# Exploring a nanobody's interface with a LuxR-family regulator

The surface this nanobody covers is a patch of helices and neighboring loops, with hydrophobic side chains lying among charged ones. It belongs to a LuxR-family two-component transcriptional regulator from Nitrolancea hollandica Lb.

Target: MNTSSSPPAEISPARLVIVDDHALVREGLRSMLEAEPDLHIAGEAANGREAIELCRRLRPDVVLMDLRMPVMDGIAATRRIKAEYPSTHVIILTIRDSPDYLTEAREAGADAYLLKEVSHQEIAATIRHVLQRQPVRQQWRL

Starting nanobody: DVQLVESGGGLVQPGGSLRLSCAASESISGVLMMAWYRQGPGEQRELVAVIMSNGATVYADSVKGRFTISRDNAKNMVYLLMSNLRPEDTAVYYCNRRFAPPWGQGTQVTVSS

Predicted structure:
């Protein structure tokens, strides 16, 4: 039955910010994710302080946040972003699978926690998953 | 944990070519990123090439156009084909999937006339 009432596809790419202190990692993530027609990299940051500034200027839909960075780490940045821009989703993308980091990320308000060792399909799927939710205090939390 | 073993280094003349290999102890087909780093004498470790799980590749400016990273998921291998080698490419080369320690022993590449 092809009459199911899916909403018409409004292709407005999700606006992403990539935060990682390695420039080549950011470039690789951009190249990989921009191959997806529903994703667009709106900005990049090398540390948490720059990430917060980009969120102010760009109001992205999703931030892909590394944890360990100079200047300001990703936990501190996530806490600030979620407090100041609660409709911006934060996905942690890190090398660490420590239960302590997962707990800290959740308490900081991160929307998801991924290892850099996951596939690009898993990253894209996670982005799409968090974007099916409304700003955290409206639809998904009520 | 996945073990990564680098090999294929050696002594080459300027302008020469060399192919480095990285053998993984487990499947790499689902691994987001595989990378080659290098560390020259007295230098900090430098990321030189990345290959993403979808096949996309990224290179440092210093090696762009001369180095090619590739992966063979069926063999759990990552390669670095180095062409038109220069003395400044002299370094220990490391394969890594975590972008962080631990590091393997690496494989020495020496470019000298």
């Amino acid at each position: 039955m092809n009459t199911s009432s899916s909403p018409p596809a409004e292709i407005s790419p999700a606006r992403l910010v990539i935060v990682d202190d390695h420039a080549l990692v950011r470039e690789g993530l951009r190249s990989m994710l921009e191959a997806e027609p529903d994703l667009h990299i709106a900005g990049e940051a090398a540390n948490g302080r720059e990430a917060i500034e980009l969120c102010r200027r760009l109001r992205p839909d999703v931030v892909l946040m590394d944890l360990r960075m100079p200047v300001m780490d990703g936990i501190a940045a996530t806490r600030r972003i979620k407090a100041e821009y609660p409709s911006t989703h934060v996905i942690i993308l890190t090398i660490r699978d420590s239960p302590d980091y997962l707990t800290e990320a959740r308490e900081a308000g991160a929307d998801a926690y991924l290892l850099k060792e996951v596939s690009h399909q898993e990253i894209a799927a996670t982005i799409r998953h968090v974007l099916q939710r409304q700003p955290v205090r409206q639809q998904w939390r009520l | 944990d996945v073990q990564l073993v680098e090999s294929g280094g050696g002594l080459v003349q300027p302008g020469g070519s060399l192919r480095l290999s990285c053998a993984a102890s487990e499947s790499i087909s689902g691994v987001l990123m595989m990378a080659w780093y290098r560390q020259g004498p007295g230098e900090q470790r430098e990321l030189v090439a990345v290959i993403m799980s979808n096949g996309a590749t990224v290179y440092a400016d210093s090696v762009k156009g001369r180095f090619t990273i590739s992966r063979d998921n069926a063999k759990n291998m990552v390669y670095l084909l180095m062409s038109n080698l220069r003395p400044e490419d002299t370094a220990v080369y490391y394969c890594n999937r975590r972008f962080a320690p631990p590091w393997g022993q690496g494989t020495q590449v020496t470019v000298s006339s």

All structures and outcomes here are computed, not measured. Numbering runs sequentially along each chain, without an antibody numbering scheme. Every replacement is in the binder, and each mutant is built on and compared with the best design so far.

## 1. Position 32

Problem: In CDR1, L32 rests against target M32, K116, H120 and I123, and makes a backbone hydrogen bond with V118. What does L to V at position 32 do?

Solution: The mutant ranks far worse and has no reliable docked structure. Valine is shorter and branches nearer the backbone, but without a trustworthy model the cause stays open.

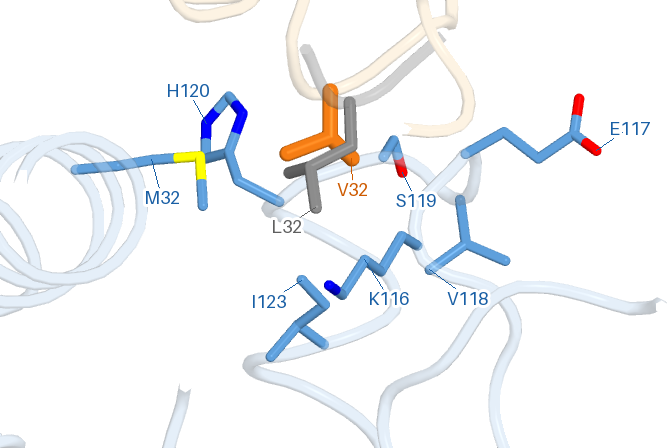
L to V at position 32 near target M32, K116 and I123, with the old side chain gray, the new one orange and target residues blue. Only one of the repeated predictions is pictured each time, with dashes for its possible hydrogen bonds; the text follows the consensus of the predictions, so the two can differ.

## 2. Positions 30 and 53

Problem: G30 makes a backbone hydrogen bond with target S119, while S53 in CDR2 hydrogen-bonds to H120. What follows from G to R at position 30 and S to N at position 53?

Solution: The pair is predicted to be tolerated, ranking about the same, and is not kept. R30 loses the backbone bond, while N53 retains the H120 bonds and adds packing on target S119 and H120. Loss and gain may cancel.

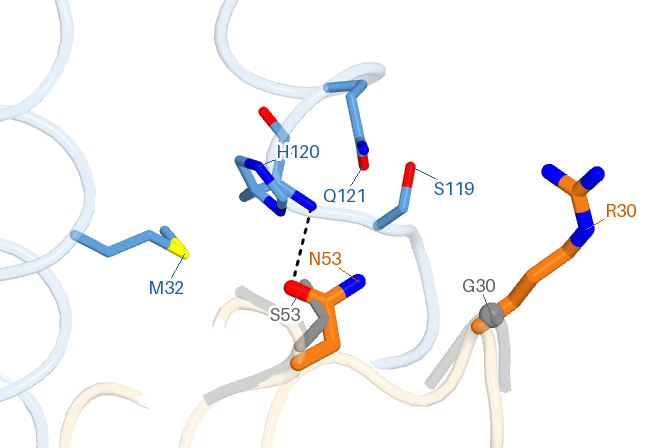
The replacements at positions 30 and 53, with target S119 and H120.

## 3. Position 101

Problem: P101 in CDR3 has no consistent target contact. Does P to S at position 101 matter?

Solution: This mutant ranks better and becomes the best design so far. S101 makes no consistent contact either, but S53 gains packing on target S119, while M33 loses it on K116. The effect is presumably indirect, perhaps because removing proline lets the loop settle differently.

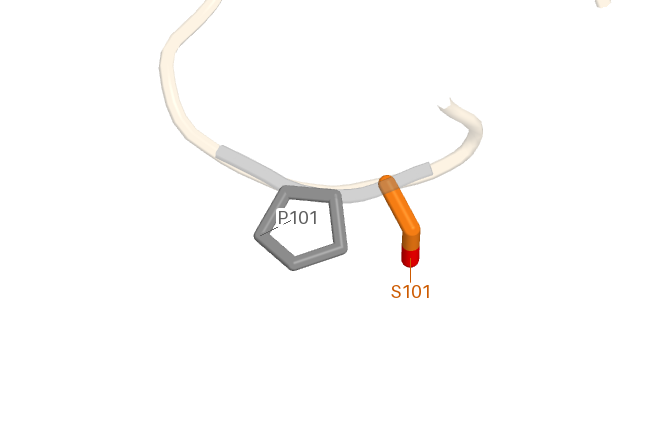
P to S at position 101, with no target residue close enough to draw.

## 4. Positions 56 and 99

Problem: A56 grazes target S31, and F99 grazes H22, I95 and K116. How do A to L at position 56 and F to I at position 99 fare?

Solution: Predicted binding is much weaker. L56 packs on target S31 and I99 on T94 and I95, but G30 and S53 lose their contacts with S119. The new packing may pull the binder away from that loop.

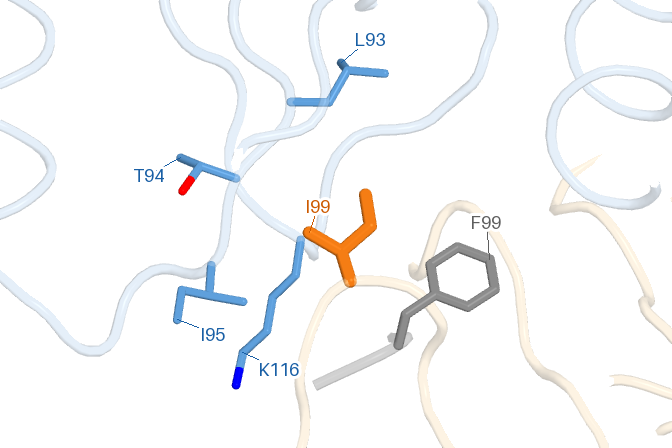
F to I at position 99 near target T94 and I95, with the old binder laid onto the new pose.

## 5. Positions 32 and 98

Problem: L32 sits against target M32, K116 and I123, and R98 against I95. What about L to R at position 32 with R to K at position 98?

Solution: The pair is predicted to be very damaging, and no dependable pose emerges. A charge among hydrophobic side chains is a plausible cause, though the lysine may contribute.

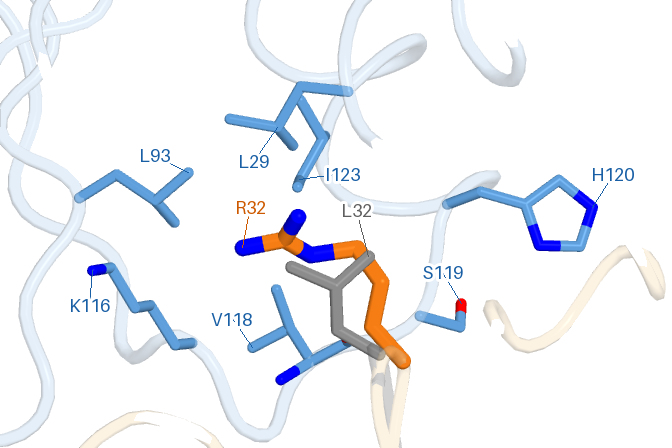
L to R at position 32 near target L29, K116 and I123, laid onto the earlier design's pose.

## 6. Position 31

Problem: V31 only brushes target E117 and V118. What is the effect of V to N at position 31?

Solution: The mutant ranks far worse, with its placement uncertain. Such light contacts do not explain this; valine may instead help shape CDR1.

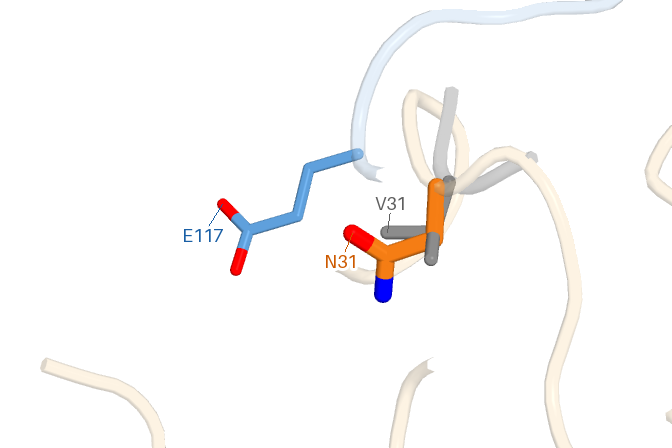
V to N at position 31 beside target E117, laid onto the earlier design's pose.

## 7. Positions 32 and 99

Problem: L32 bonds to the target V118 backbone, and F99 lightly touches H22, I95 and K116. What comes of L to P at position 32 and F to L at position 99?

Solution: Together they are expected to hurt badly, and the complex cannot be modelled with confidence. Proline has no backbone NH and restricts loop shape, which could disrupt the pairing with V118. Leucine's share is unknown.

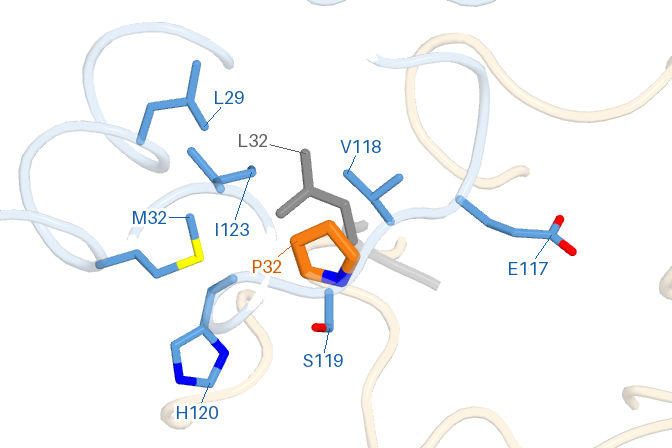
L to P at position 32, with target M32, V118 and I123.

## 8. Positions 32 and 59

Problem: L32 contacts target M32, K116 and I123, while Y59 skims L24. How does the design respond to L to N at position 32 and Y to H at position 59?

Solution: It ranks far worse and finds no convincing pose. Asparagine is close to leucine in size but polar, so it probably suits these neighbors poorly, although the histidine is not tested separately.

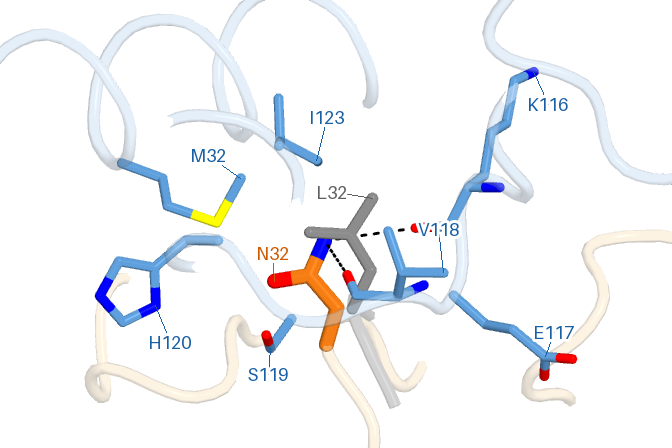
L to N at position 32, with target M32, K116 and I123.

## 9. Positions 30 and 32

Problem: G30 pairs with the backbone of target S119, and L32 with that of V118 while packing on M32, K116 and I123. What do G to N at position 30 and L to V at position 32 do?

Solution: Predicted binding is stronger, and both are carried forward. N30 and V32 each make backbone bonds with target V118, and V32 still packs on M32 and I123. The valine that fares poorly in mutant 1 now has N30 and S101 for company, suggesting that its fit depends on the surrounding loops.

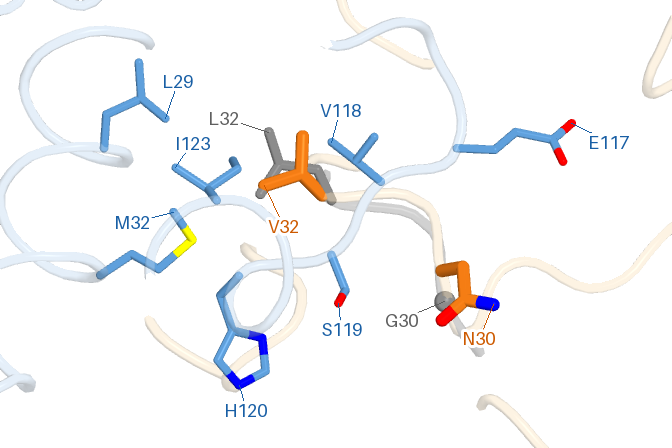
The replacements at positions 30 and 32, with target M32, V118, S119 and I123.

## 10. Positions 58 and 99

Problem: V58 lies against target L24 and E27, and F99 brushes I95. What results from V to I at position 58 and F to L at position 99?

Solution: The mutant ranks far worse. I58 also reaches target G28 and L99 packs on I95, but N54 loses its backbone bond to H120 and A56 its packing on S31. Extra bulk at 58 may displace CDR2, though either replacement could be responsible.

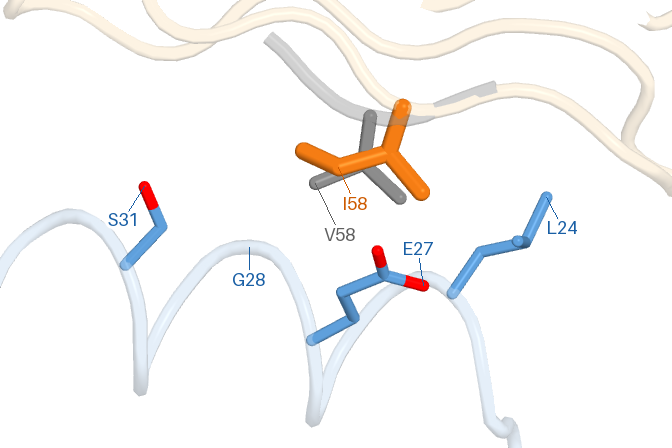
V to I at position 58, with target L24, E27 and G28.

## 11. Positions 31 and 59

Problem: V31 grazes target E117 and V118, and Y59 grazes L24. What happens with V to T at position 31 and Y to N at position 59?

Solution: The pair is predicted to be very damaging. Both new residues remain marginal contacts. F99 gains packing on target V25, but S53, N54 and A56 lose contacts with S119, H120 and S31, respectively. The old residues may support the loops from behind.

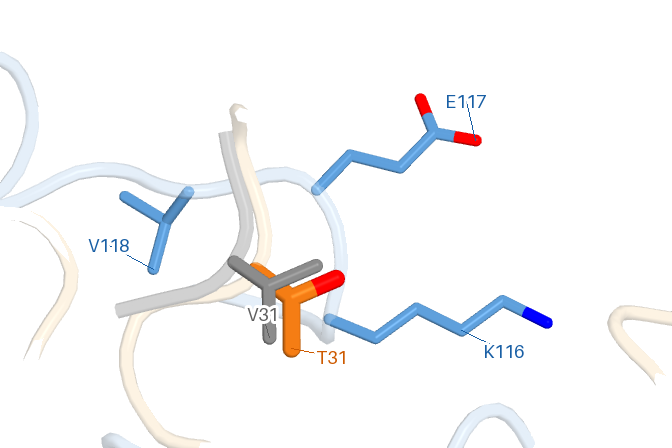
V to T at position 31, with target K116, E117 and V118.

## 12. Positions 58 and 98

Problem: V58 contacts target L24 and E27. R98 now forms salt bridges with D20 and D21 and packs on V25. Where do V to A at position 58 and R to Q at position 98 lead?

Solution: The pair is predicted to be advantageous and is kept, despite losing the salt bridges. A58 retains both contacts, Q98 and V32 pack on target K116, and V50 gains L24, while L47 loses H22. A smaller residue at 58 may let CDR2 settle closer, and neutral glutamine may suit the positive K116. Neither can be credited alone.

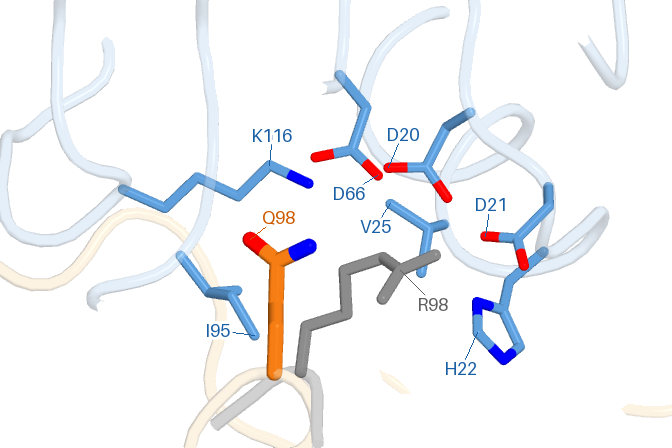
R to Q at position 98, with target D20, D21, V25 and K116.

## 13. Positions 30 and 54

Problem: N30 bonds to the target V118 backbone, while N54 packs against and hydrogen-bonds to M32 and H120. What about N to M at position 30 and N to F at position 54?

Solution: Predicted binding is far weaker, with no trustworthy pose. Phenylalanine is bulky and lacks asparagine's side-chain hydrogen bonding, a possible cause, but methionine may also unsettle CDR1.

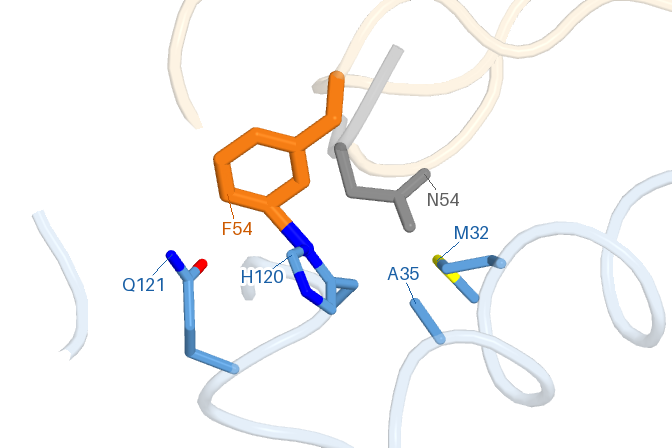
N to F at position 54, with target M32, A35 and H120.

## 14. Position 53

Problem: S53 touches target S119 and hydrogen-bonds to H120. What does S to Q at position 53 change?

Solution: It is expected to hurt considerably. Q53 keeps those contacts, yet N30 and V32 lose their backbone bonds with target V118, and N54 its bond to M32. Longer than serine or the asparagine in mutant 2, glutamine may push the binder outward.

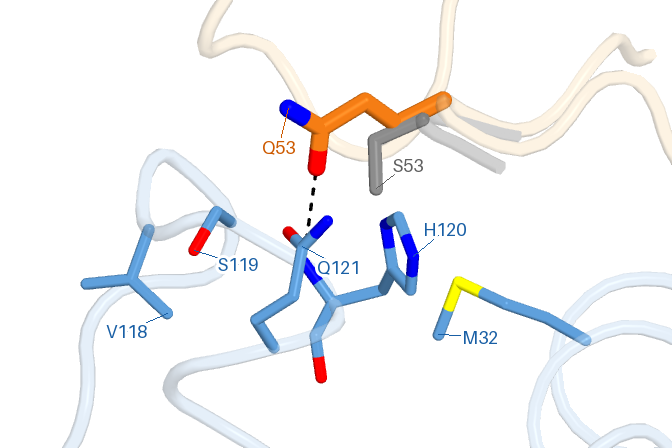
S to Q at position 53, with target V118, S119 and H120.

## 15. Positions 32 and 50

Problem: V32 packs on target M32, K116 and I123, with backbone bonds to K116 and V118. V50 rests on L24. How do V to E at position 32 and V to H at position 50 fare?

Solution: The mutant ranks far worse and cannot be placed reliably. Both replacements put larger, polar groups against hydrophobic surface, which probably outweighs any attraction between glutamate and target K116.

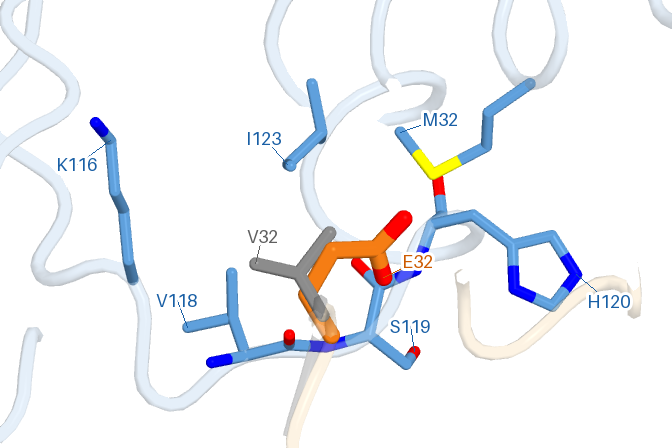
V to E at position 32 near target M32, K116 and I123, laid onto the earlier design's pose.

## What this target wants from a binder

Mutant 12 is the overall best, ranking far better than the start with a confidently predicted interface. It carries N30, V32, A58, Q98 and S101.

Final nanobody: DVQLVESGGGLVQPGGSLRLSCAASESISNVVMMAWYRQGPGEQRELVAVIMSNGATAYADSVKGRFTISRDNAKNMVYLLMSNLRPEDTAVYYCNRQFASPWGQGTQVTVSS

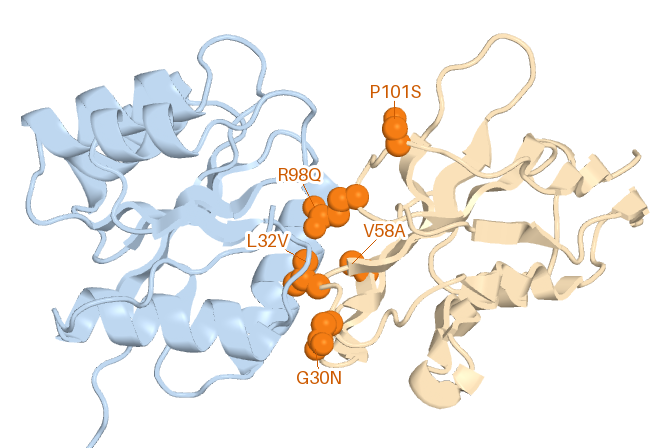
The final complex, with the target pale blue, the binder pale orange and side chains changed from the start as orange spheres.

The predictions favor a CDR1 whose backbone pairs with target V118 and K116, through binder positions 30 and 32. Position 32 suits an aliphatic side chain against target M32 and I123: leucine at the start, or valine alongside N30 and S101.

Along the target helix from L24 to M32, they favor hydrophobic cover from binder M33, L47, V50 and M52, with small alanines at 56 and 58. Compact polar residues at 53 and 54 hydrogen-bond to target H120. In CDR3, R97 keeps its salt bridge to target E117, Q98 lies against K116, and F99 against H22.

The models argue against charged, polar or proline residues at 32, glutamine at 53, and polar replacements at 31. Mutants replacing Y59 or F99 also rank poorly, though that evidence, like much of that at 32, comes from paired changes. Above all, the predictions disfavor extra packing that costs the existing hydrogen bonds to target V118, S119 or H120.